# Side-chain changes in a minibinder against a BlaI/MecI/CopY family regulator

The surface covered by the binder had two parts: a polar face rich in arginine and lysine, and a largely hydrophobic stretch on helices nearer the C-terminus. It belonged to a BlaI/MecI/CopY family transcriptional regulator from Lachnospiraceae, and the sequence used may represent a single domain.

Target sequence: MNRKTLSPRQLQVMEILWEAKEGMTASAIVKSSPDLQINTVQASLRSLVAKKYVQVGDIVYSGTVLSRSYIPLVSREEYLEMSCRQLSRLSGPSLVFANFIQAEKNEALLDELEEMIQQRKKELKEGE

Starting binder sequence: SLDEFFAGFSPEQVAKVITALMDYLLNGPEGFTEEEAEDIAEELLDWFYDYIADLEQSGEDAELVQELFAIAESLFEKYEERFNQ

Structure prediction before any mutation:
Amino acid sequence: MNRKTLSPRQLQVMEILWEAKEGMTASAIVKSSPDLQINTVQASLRSLVAKKYVQVGDIVYSGTVLSRSYIPLVSREEYLEMSCRQLSRLSGPSLVFANFIQAEKNEALLDELEEMIQQRKKELKEGE
Amino acid sequence: SLDEFFAGFSPEQVAKVITALMDYLLNGPEGFTEEEAEDIAEELLDWFYDYIADLEQSGEDAELVQELFAIAESLFEKYEERFNQ
Repeated sequence: MNRKTLSPRQLQVMEILWEAKEGMTASAIVKSSPDLQINTVQASLRSLVAKKYVQVGDIVYSGTVLSRSYIPLVSREEYLEMSCRQLSRLSGPSLVFANFIQAEKNEALLDELEEMIQQRKKELKEGE
Repeated sequence: SLDEFFAGFSPEQVAKVITALMDYLLNGPEGFTEEEAEDIAEELLDWFYDYIADLEQSGEDAELVQELFAIAESLFEKYEERFNQ
């Protein structure tokens, strides 16, 4: 099974789940860390489920509201072993961008991208 | 790196470029295998979500942040439809 790398926020959520004794709701995860907000936790959980690092567990009450709980599928030890073996899989951004530019047919978008690049180059020459 | 590439771009410009790149990757990009396109698209989505989270944490306008999350979620749905059969 090909395990994908985790973003910093995704890893932060996994660390919380690994410390838990049982599955956690999104709101419980938010309460565990002042750095995390609900939108970020929900997005991270959706991505982690898609990557098969997390599964949806039991539906539990949070007060009077039914909420999904989430359970780690990959242990901390399994993740550390995998991360020690992984190298970056992303081809250089310039290759992806070059192919995208060659294929892009929207001239207005290409003009806008050119303007953004020229402004950035101007900033580099003027900024120190 | 993606952080360096997007330095100086407004959040609206970032979203526009990310959307265009995702559309390209999700529509059978020439020169990339199916697996390569999936991996690159996932890394772009991961980066974009974290970018939005950084904006929210720094106190960016909540309405803009919600619009950006909506865009990211729409792109995630397209990604899943394309690659998660």

The binder had 85 residues and four helices. Each variant was made from the working design, the best one found up to that point, and compared with it. All structures and binding effects here are computed estimates, still to be confirmed by experiment.

## 1. p.Asn84Leu

Asn84, near the end of the binder's fourth helix, only grazed the target's Ala50. With leucine in its place, predicted affinity rose, and this variant became the working design. Leu84 was just as marginal a neighbor of Ala50, and binder Val17 lost its contact with target Leu113. Leucine generally suits a helix better than asparagine, but the contacts did not explain the gain.

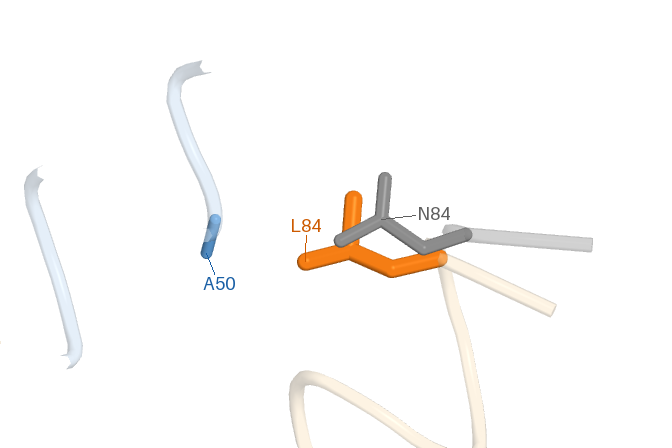
The p.Asn84Leu change beside target Ala50, with the old side chain in gray, the new one in orange and the target in blue. Here and below, any dashes link polar atoms that lie close in one sampled model; some don't hold up in repeat predictions, and the text doesn't count them.

## 2. p.Phe76Gln

The ring of binder Phe76, in helix 4, lay against target Arg46, Ser47 and Ala50. Glutamine left predicted binding about the same and was not adopted. It reached only Arg46, while binder Val17 and Asp39 gained contacts with target Leu113 and Arg89, respectively. The ring's wider coverage appeared dispensable.

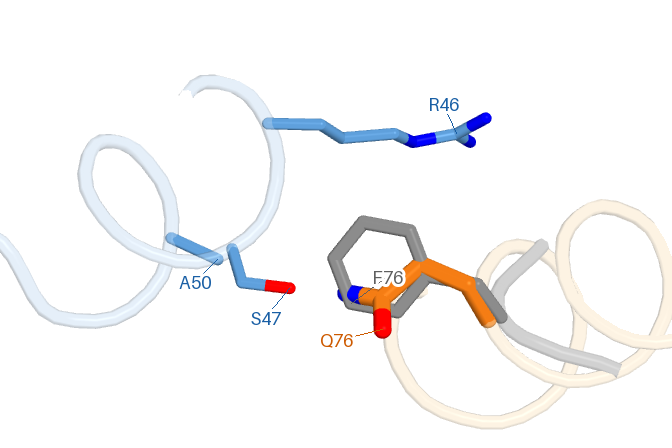
The p.Phe76Gln change with target Arg46, Ser47 and Ala50.

## 3. p.Asp46Ala

Asp46, in the binder's third helix, touched target Ser7, hydrogen-bonded to Gln10 and formed a salt bridge with Lys51. Predicted affinity fell sharply with alanine, and the change was discarded. The complex could no longer be modelled reliably. A methyl group can neither accept a hydrogen bond nor balance a charge, so the carboxylate had probably anchored the binder on this face.

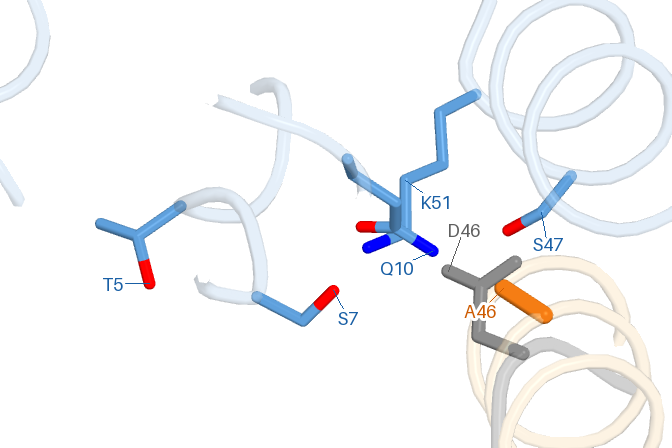
The p.Asp46Ala change among target Thr5, Ser7, Gln10, Ser47 and Lys51.

## 4. p.Ala20Ile + p.Phe69Asn

Binder Ala20, in helix 2, rested on target Phe100, and Phe69, in helix 4, met target Asn39. Together the changes were expected to reduce affinity greatly, and both were dropped. No dependable binding arrangement emerged. Isoleucine may have crowded Phe100, or losing the ring at position 69 may have loosened the binder's packing, but neither change was tried alone.

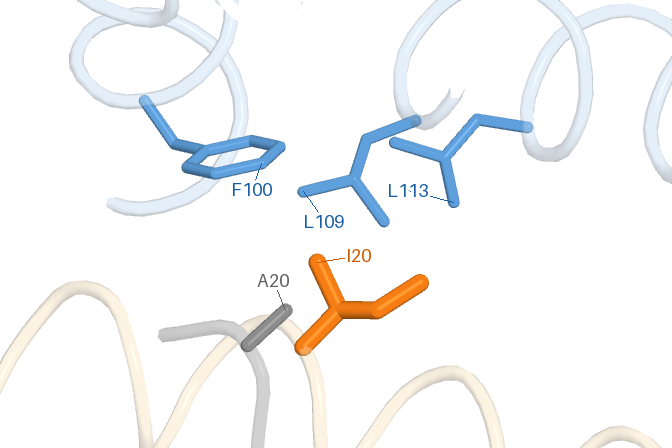
The p.Ala20Ile change near target Phe100, Leu109 and Leu113.

## 5. p.Gln13Glu + p.Glu42Ser

Gln13, in binder helix 2, contacted target Met116. Glu42, in helix 3, lay against target Lys4 and Lys51 and paired with the charge of Lys4. Predicted binding was stronger, so both changes entered the working design.

Glu13 still met Met116, while Ser42 touched only Lys4. Binder Glu38 and Asp39 gained contacts with target Lys4 and Arg89, respectively, and Ala20 reached target Leu109, although binder Phe9 lost Met116. Neighboring acids may have compensated for the missing salt bridge, but the gain could not be assigned to either change.

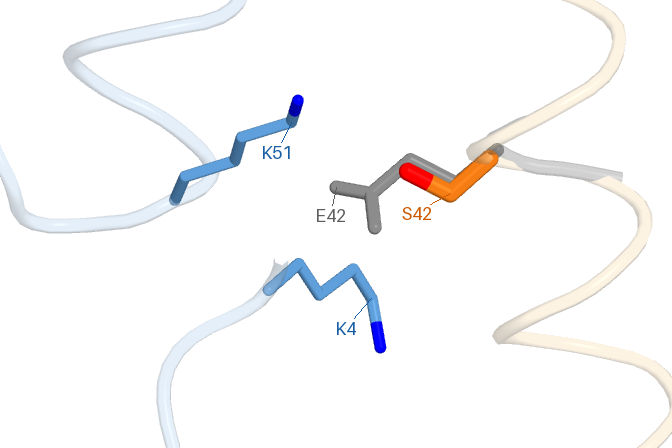
The p.Glu42Ser change with target Lys4 and Lys51.

## 6. p.Glu13Gln + p.Glu73Asp

Binder Glu13 sat against target Met116, and Glu73, in helix 4, formed a salt bridge with target Arg46. Restoring the first to glutamine and shortening the second raised predicted affinity, and the pair was carried forward.

Gln13 kept the Met116 contact, but Asp73 scarcely reached Arg46. Binder Phe9 and Val17 recovered their contacts with target Met116 and Leu113, binder Glu36 met target Arg89, and Ala20 lost target Leu109. A neutral residue might sit more comfortably near the target's Glu112, though the two changes were not separated.

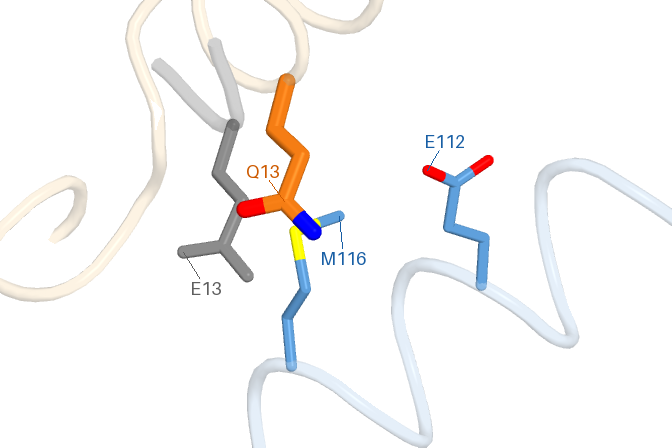
The p.Glu13Gln change beside target Glu112 and Met116.

## 7. p.Glu77Asp

Glu77, one turn further along binder helix 4, made only glancing contact with target Arg46. Aspartate was expected to enhance affinity and joined the working design. Asp77 formed a salt bridge with Arg46. Since the charge was unchanged, the shorter side chain probably helped by placing its carboxylate better.

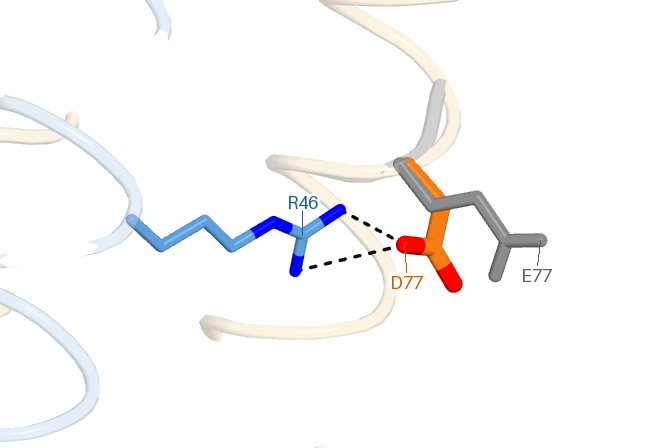
The p.Glu77Asp change facing target Arg46.

## 8. p.Leu21Arg

Leu21, in binder helix 2, nestled against target Phe97 and Phe100. Predicted affinity held roughly steady with arginine, and leucine was retained. Arg21 touched Phe100 and Ala103 and hydrogen-bonded to the Ala103 backbone. The binder shifted, so that its Leu2 and Leu44 met Phe100 while its Ala20 and Tyr24 lost that contact. One set of interactions seemed to have been traded for a comparable one.

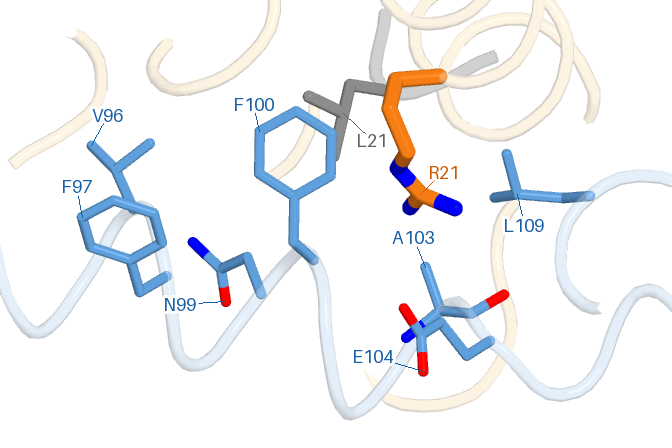
The p.Leu21Arg change with nearby target residues, including Phe97, Phe100 and Ala103.

## 9. p.Ala7Ile + p.Glu56Arg

Binder Ala7, in the loop after helix 1, brushed target Arg120, and Glu56, in helix 3, leaned on target Gln37. Predicted binding was far weaker, and the variant was set aside. Its position on the target was too uncertain to define contacts. Reversing a charge beside a basic face could have caused repulsion, although the bulkier loop residue might also have been responsible.

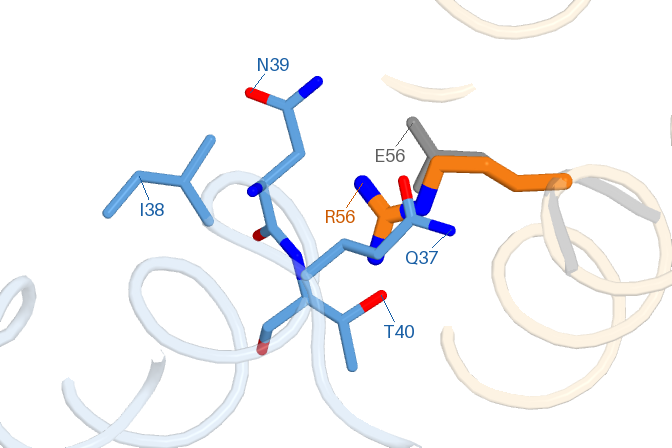
The p.Glu56Arg change, superimposed on the working design's pose, near target Gln37, Ile38, Asn39 and Thr40.

## 10. p.Phe9Glu + p.Glu36Phe

Phe9, in the same binder loop, contacted target Met116, while Glu36, in helix 3, formed a salt bridge with target Arg89. The pair produced a large fall in predicted affinity and was not kept.

Glu9 remained against Met116, and Phe36 met target Val96 instead of Arg89. Binder Phe5 and Phe6 gained contacts with Met116, but Leu2 lost target Phe97 and Glu38 lost target Lys4. Placing a charge against methionine and removing a salt bridge were both plausible costs.

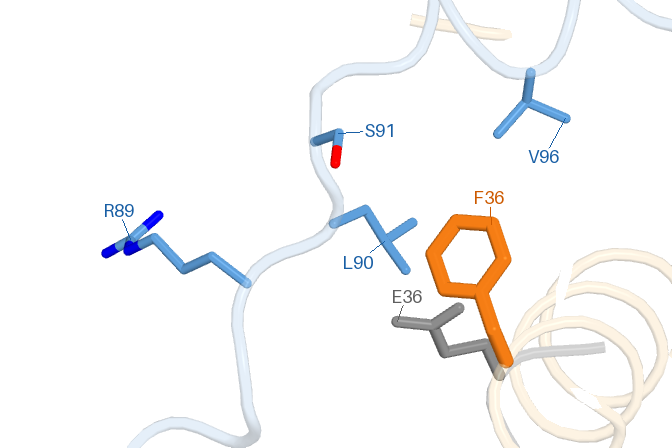
The p.Glu36Phe change among target Arg89, Leu90, Ser91 and Val96.

## 11. p.Ala7Gly + p.Glu30Asp

These two binder loop residues lay at the fringe, Ala7 near target Arg120 and Glu30 near target Asn99. Shortening both made no appreciable difference to predicted binding, and the working design stood. Gly7 and Asp30 made the same faint contacts, suggesting that little depended on them.

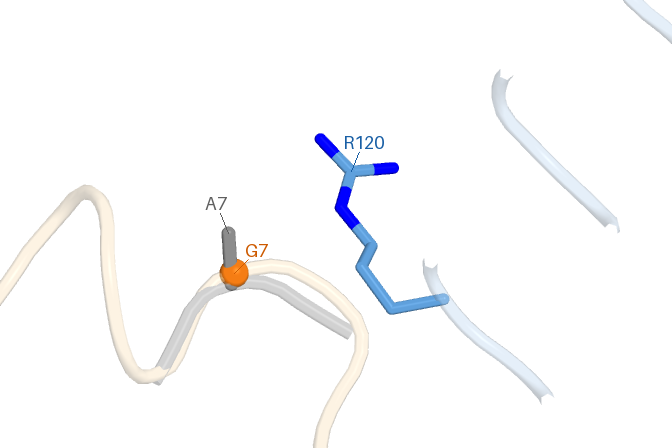
The p.Ala7Gly change near target Arg120.

## 12. p.Phe32Trp + p.Asp46Phe

Binder Phe32, in the loop before helix 3, covered target Leu95, Val96 and Asn99, and Asp46 engaged target Ser7, Gln10 and Lys51. Predicted affinity dropped steeply, and neither change was retained. No trustworthy model of the complex resulted. As in variant 3, the carboxylate at position 46 was gone, which could have accounted for the loss alone. The effect of tryptophan remained unknown.

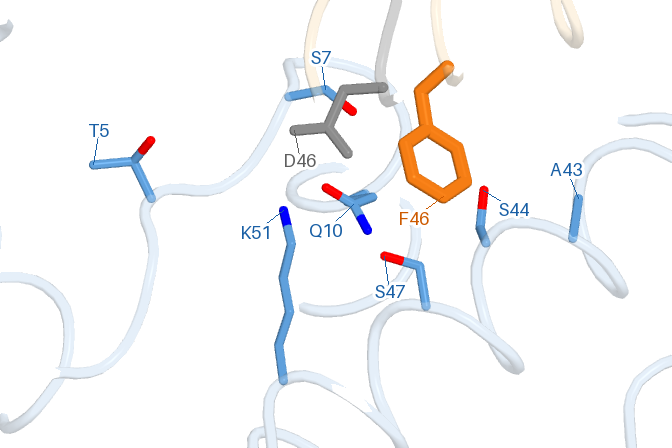
The p.Asp46Phe change with surrounding target residues, including Ser7, Gln10 and Lys51.

## 13. p.Gly28Asn

Gly28, in the binder loop after helix 2, had no persistent contact with the target. Asparagine left predicted affinity essentially unchanged and was not taken forward. It too stayed clear of the target, and the loop apparently accommodated it.

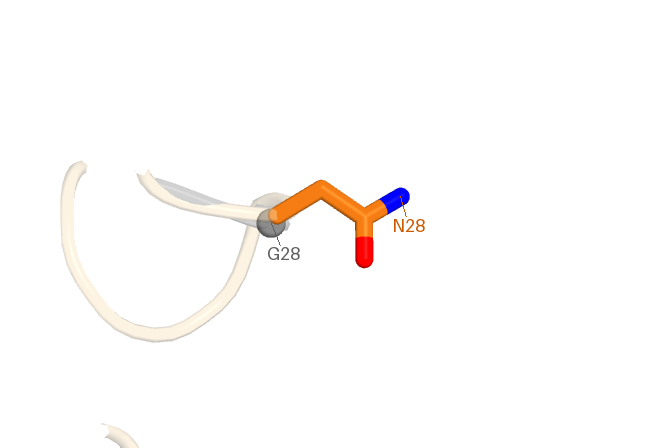
The p.Gly28Asn change, with no target residue close enough to show.

## 14. p.Phe5Val + p.Val17Ile

Phe5, in binder helix 1, touched target Phe97, and Val17, in helix 2, touched target Leu113. Predicted binding was neither stronger nor weaker to any clear degree, so the working design stayed. Val5 met target Pro93 and Phe97, while Ile17 spanned Phe97, Leu113 and Met116. Binder Leu2 moved from Phe97 to target Leu90. The larger residue may have made up for the smaller one on this hydrophobic patch.

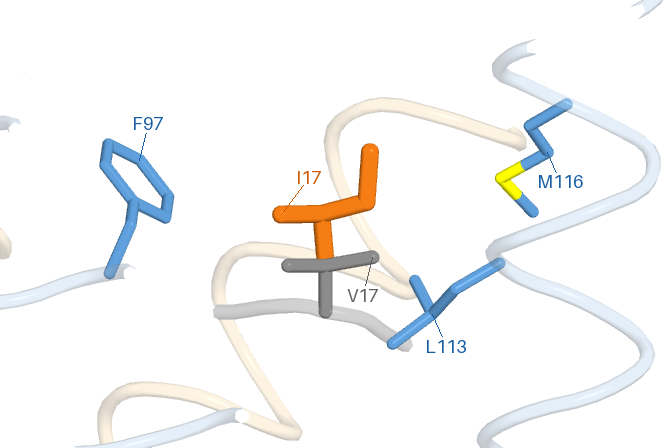
The p.Val17Ile change with target Phe97, Leu113 and Met116.

## 15. p.Tyr24Phe + p.Leu84Gln

Tyr24, in binder helix 2, lay across target Asn99, Phe100 and Ala103, and Leu84 skimmed target Ala50. The variant matched the working design in predicted affinity and did not replace it. Phe24 preserved the same partners, suggesting that the hydroxyl was unnecessary. Gln84 hydrogen-bonded to the Ala50 backbone, and binder Phe9 reached target Leu113, with no evident net benefit.

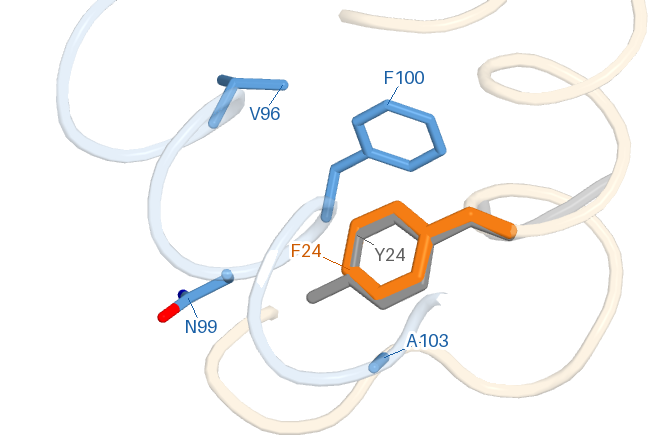
The p.Tyr24Phe change beside target Val96, Asn99, Phe100 and Ala103.

## 16. p.Ile52Leu

Ile52, in binder helix 3, made no lasting target contact. Its isomer leucine had little effect on predicted binding and was passed over. Leu52 also stayed off the target. Binder Glu56 gained hydrogen bonds to target Gln37 and Asn39, perhaps offset by the loss of binder Glu38's contact with target Lys4 and of a backbone hydrogen bond between binder Asp50 and target Arg9.

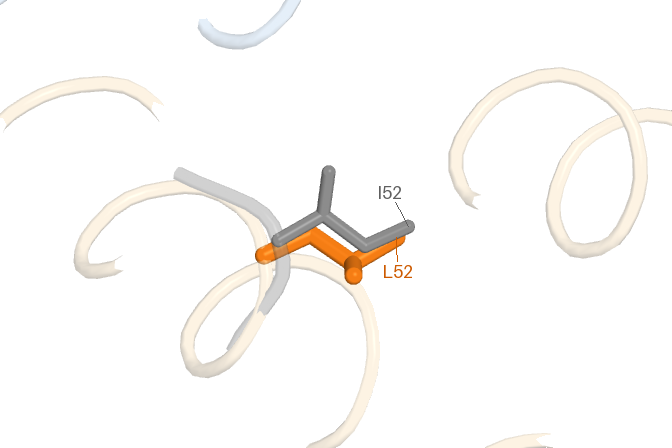
The p.Ile52Leu change, with no target residue within drawing range.

## 17. p.Ser58Ala

Ser58, late in binder helix 3, did not consistently touch the target. With alanine, predicted affinity stayed level, and serine was kept. Ala58 made no regular contact either, and any benefit to the helix was apparently too small to matter.

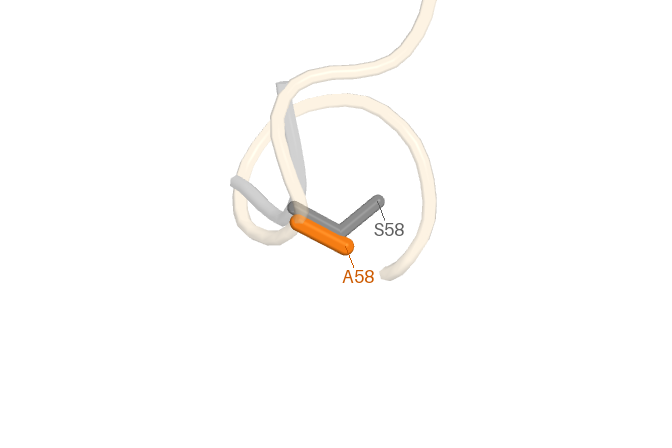
The p.Ser58Ala change, shown without nearby target residues.

## 18. p.Gln13Leu + p.Tyr49Phe

Binder Gln13 rested against target Met116, and Tyr49, in helix 3, against target Ala43. Making both less polar gave much the same predicted binding, and neither change was adopted. Leu13 touched target Glu112 as well as Met116, and Phe49 kept Ala43. Binder Leu2 and Phe9 also reached target Leu90 and Leu113, respectively. The added nonpolar contact seemed to offer no advantage.

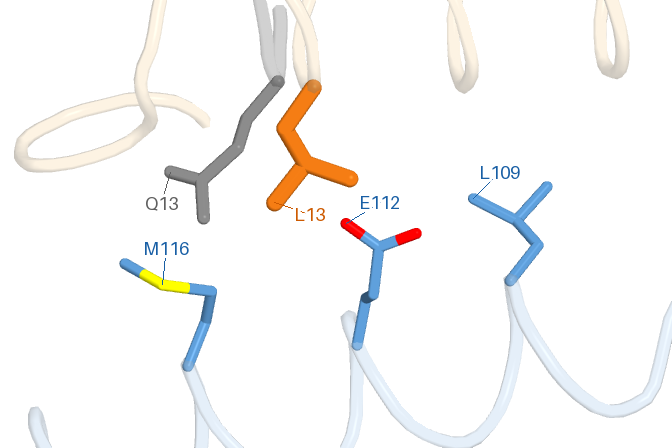
The p.Gln13Leu change near target Leu109, Glu112 and Met116.

## The final design and what the target favors

The best design overall was variant 7, which carried p.Glu42Ser + p.Glu73Asp + p.Glu77Asp + p.Asn84Leu, with position 13 back at its original glutamine. Its predicted binding was far stronger than that of the starting design, and its interface was modelled with confidence.

Final binder sequence: SLDEFFAGFSPEQVAKVITALMDYLLNGPEGFTEEEAEDIASELLDWFYDYIADLEQSGEDAELVQELFAIADSLFDKYEERFLQ

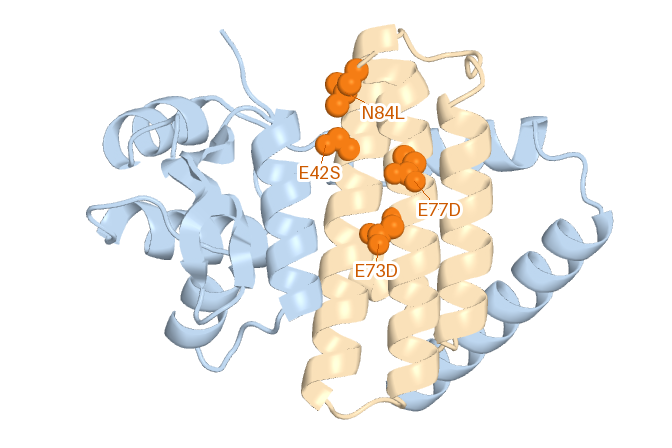
The final complex, with the target in pale blue, the binder in pale orange and the side chains that differ from the start as orange spheres.

On the polar face, the predictions favored well-placed acids. The clearest case was binder Asp46, bonded to target Gln10 and Lys51. Target Arg46 paired with binder Asp77 and Glu80, and aspartate suited position 77 better than glutamate. Binder Glu36, Glu38 and Asp39 formed salt bridges with the target's Arg89 or Lys4, as did Asp54 with its Arg9. Not every bridge was needed, since those from binder positions 42 and 73 disappeared as predicted affinity rose.

The hydrophobic stretch, including target Val96, Phe97, Phe100, Leu113 and Met116, was met by nonpolar side chains at binder positions 2, 5, 9, 17, 20, 21, 32 and 40, and by an aromatic ring at 24. It tolerated several substitutions, but extra contacts did not reliably improve predicted binding.

Above all, the predictions argued against removing the carboxylate of binder Asp46. More tentatively, because these changes came only in pairs, they discouraged bulky branched residues at binder positions 7 and 20, a charge at 9, loss of the ring at 69, and replacement of the acids at 36 and 56 with an aromatic or a basic residue, respectively.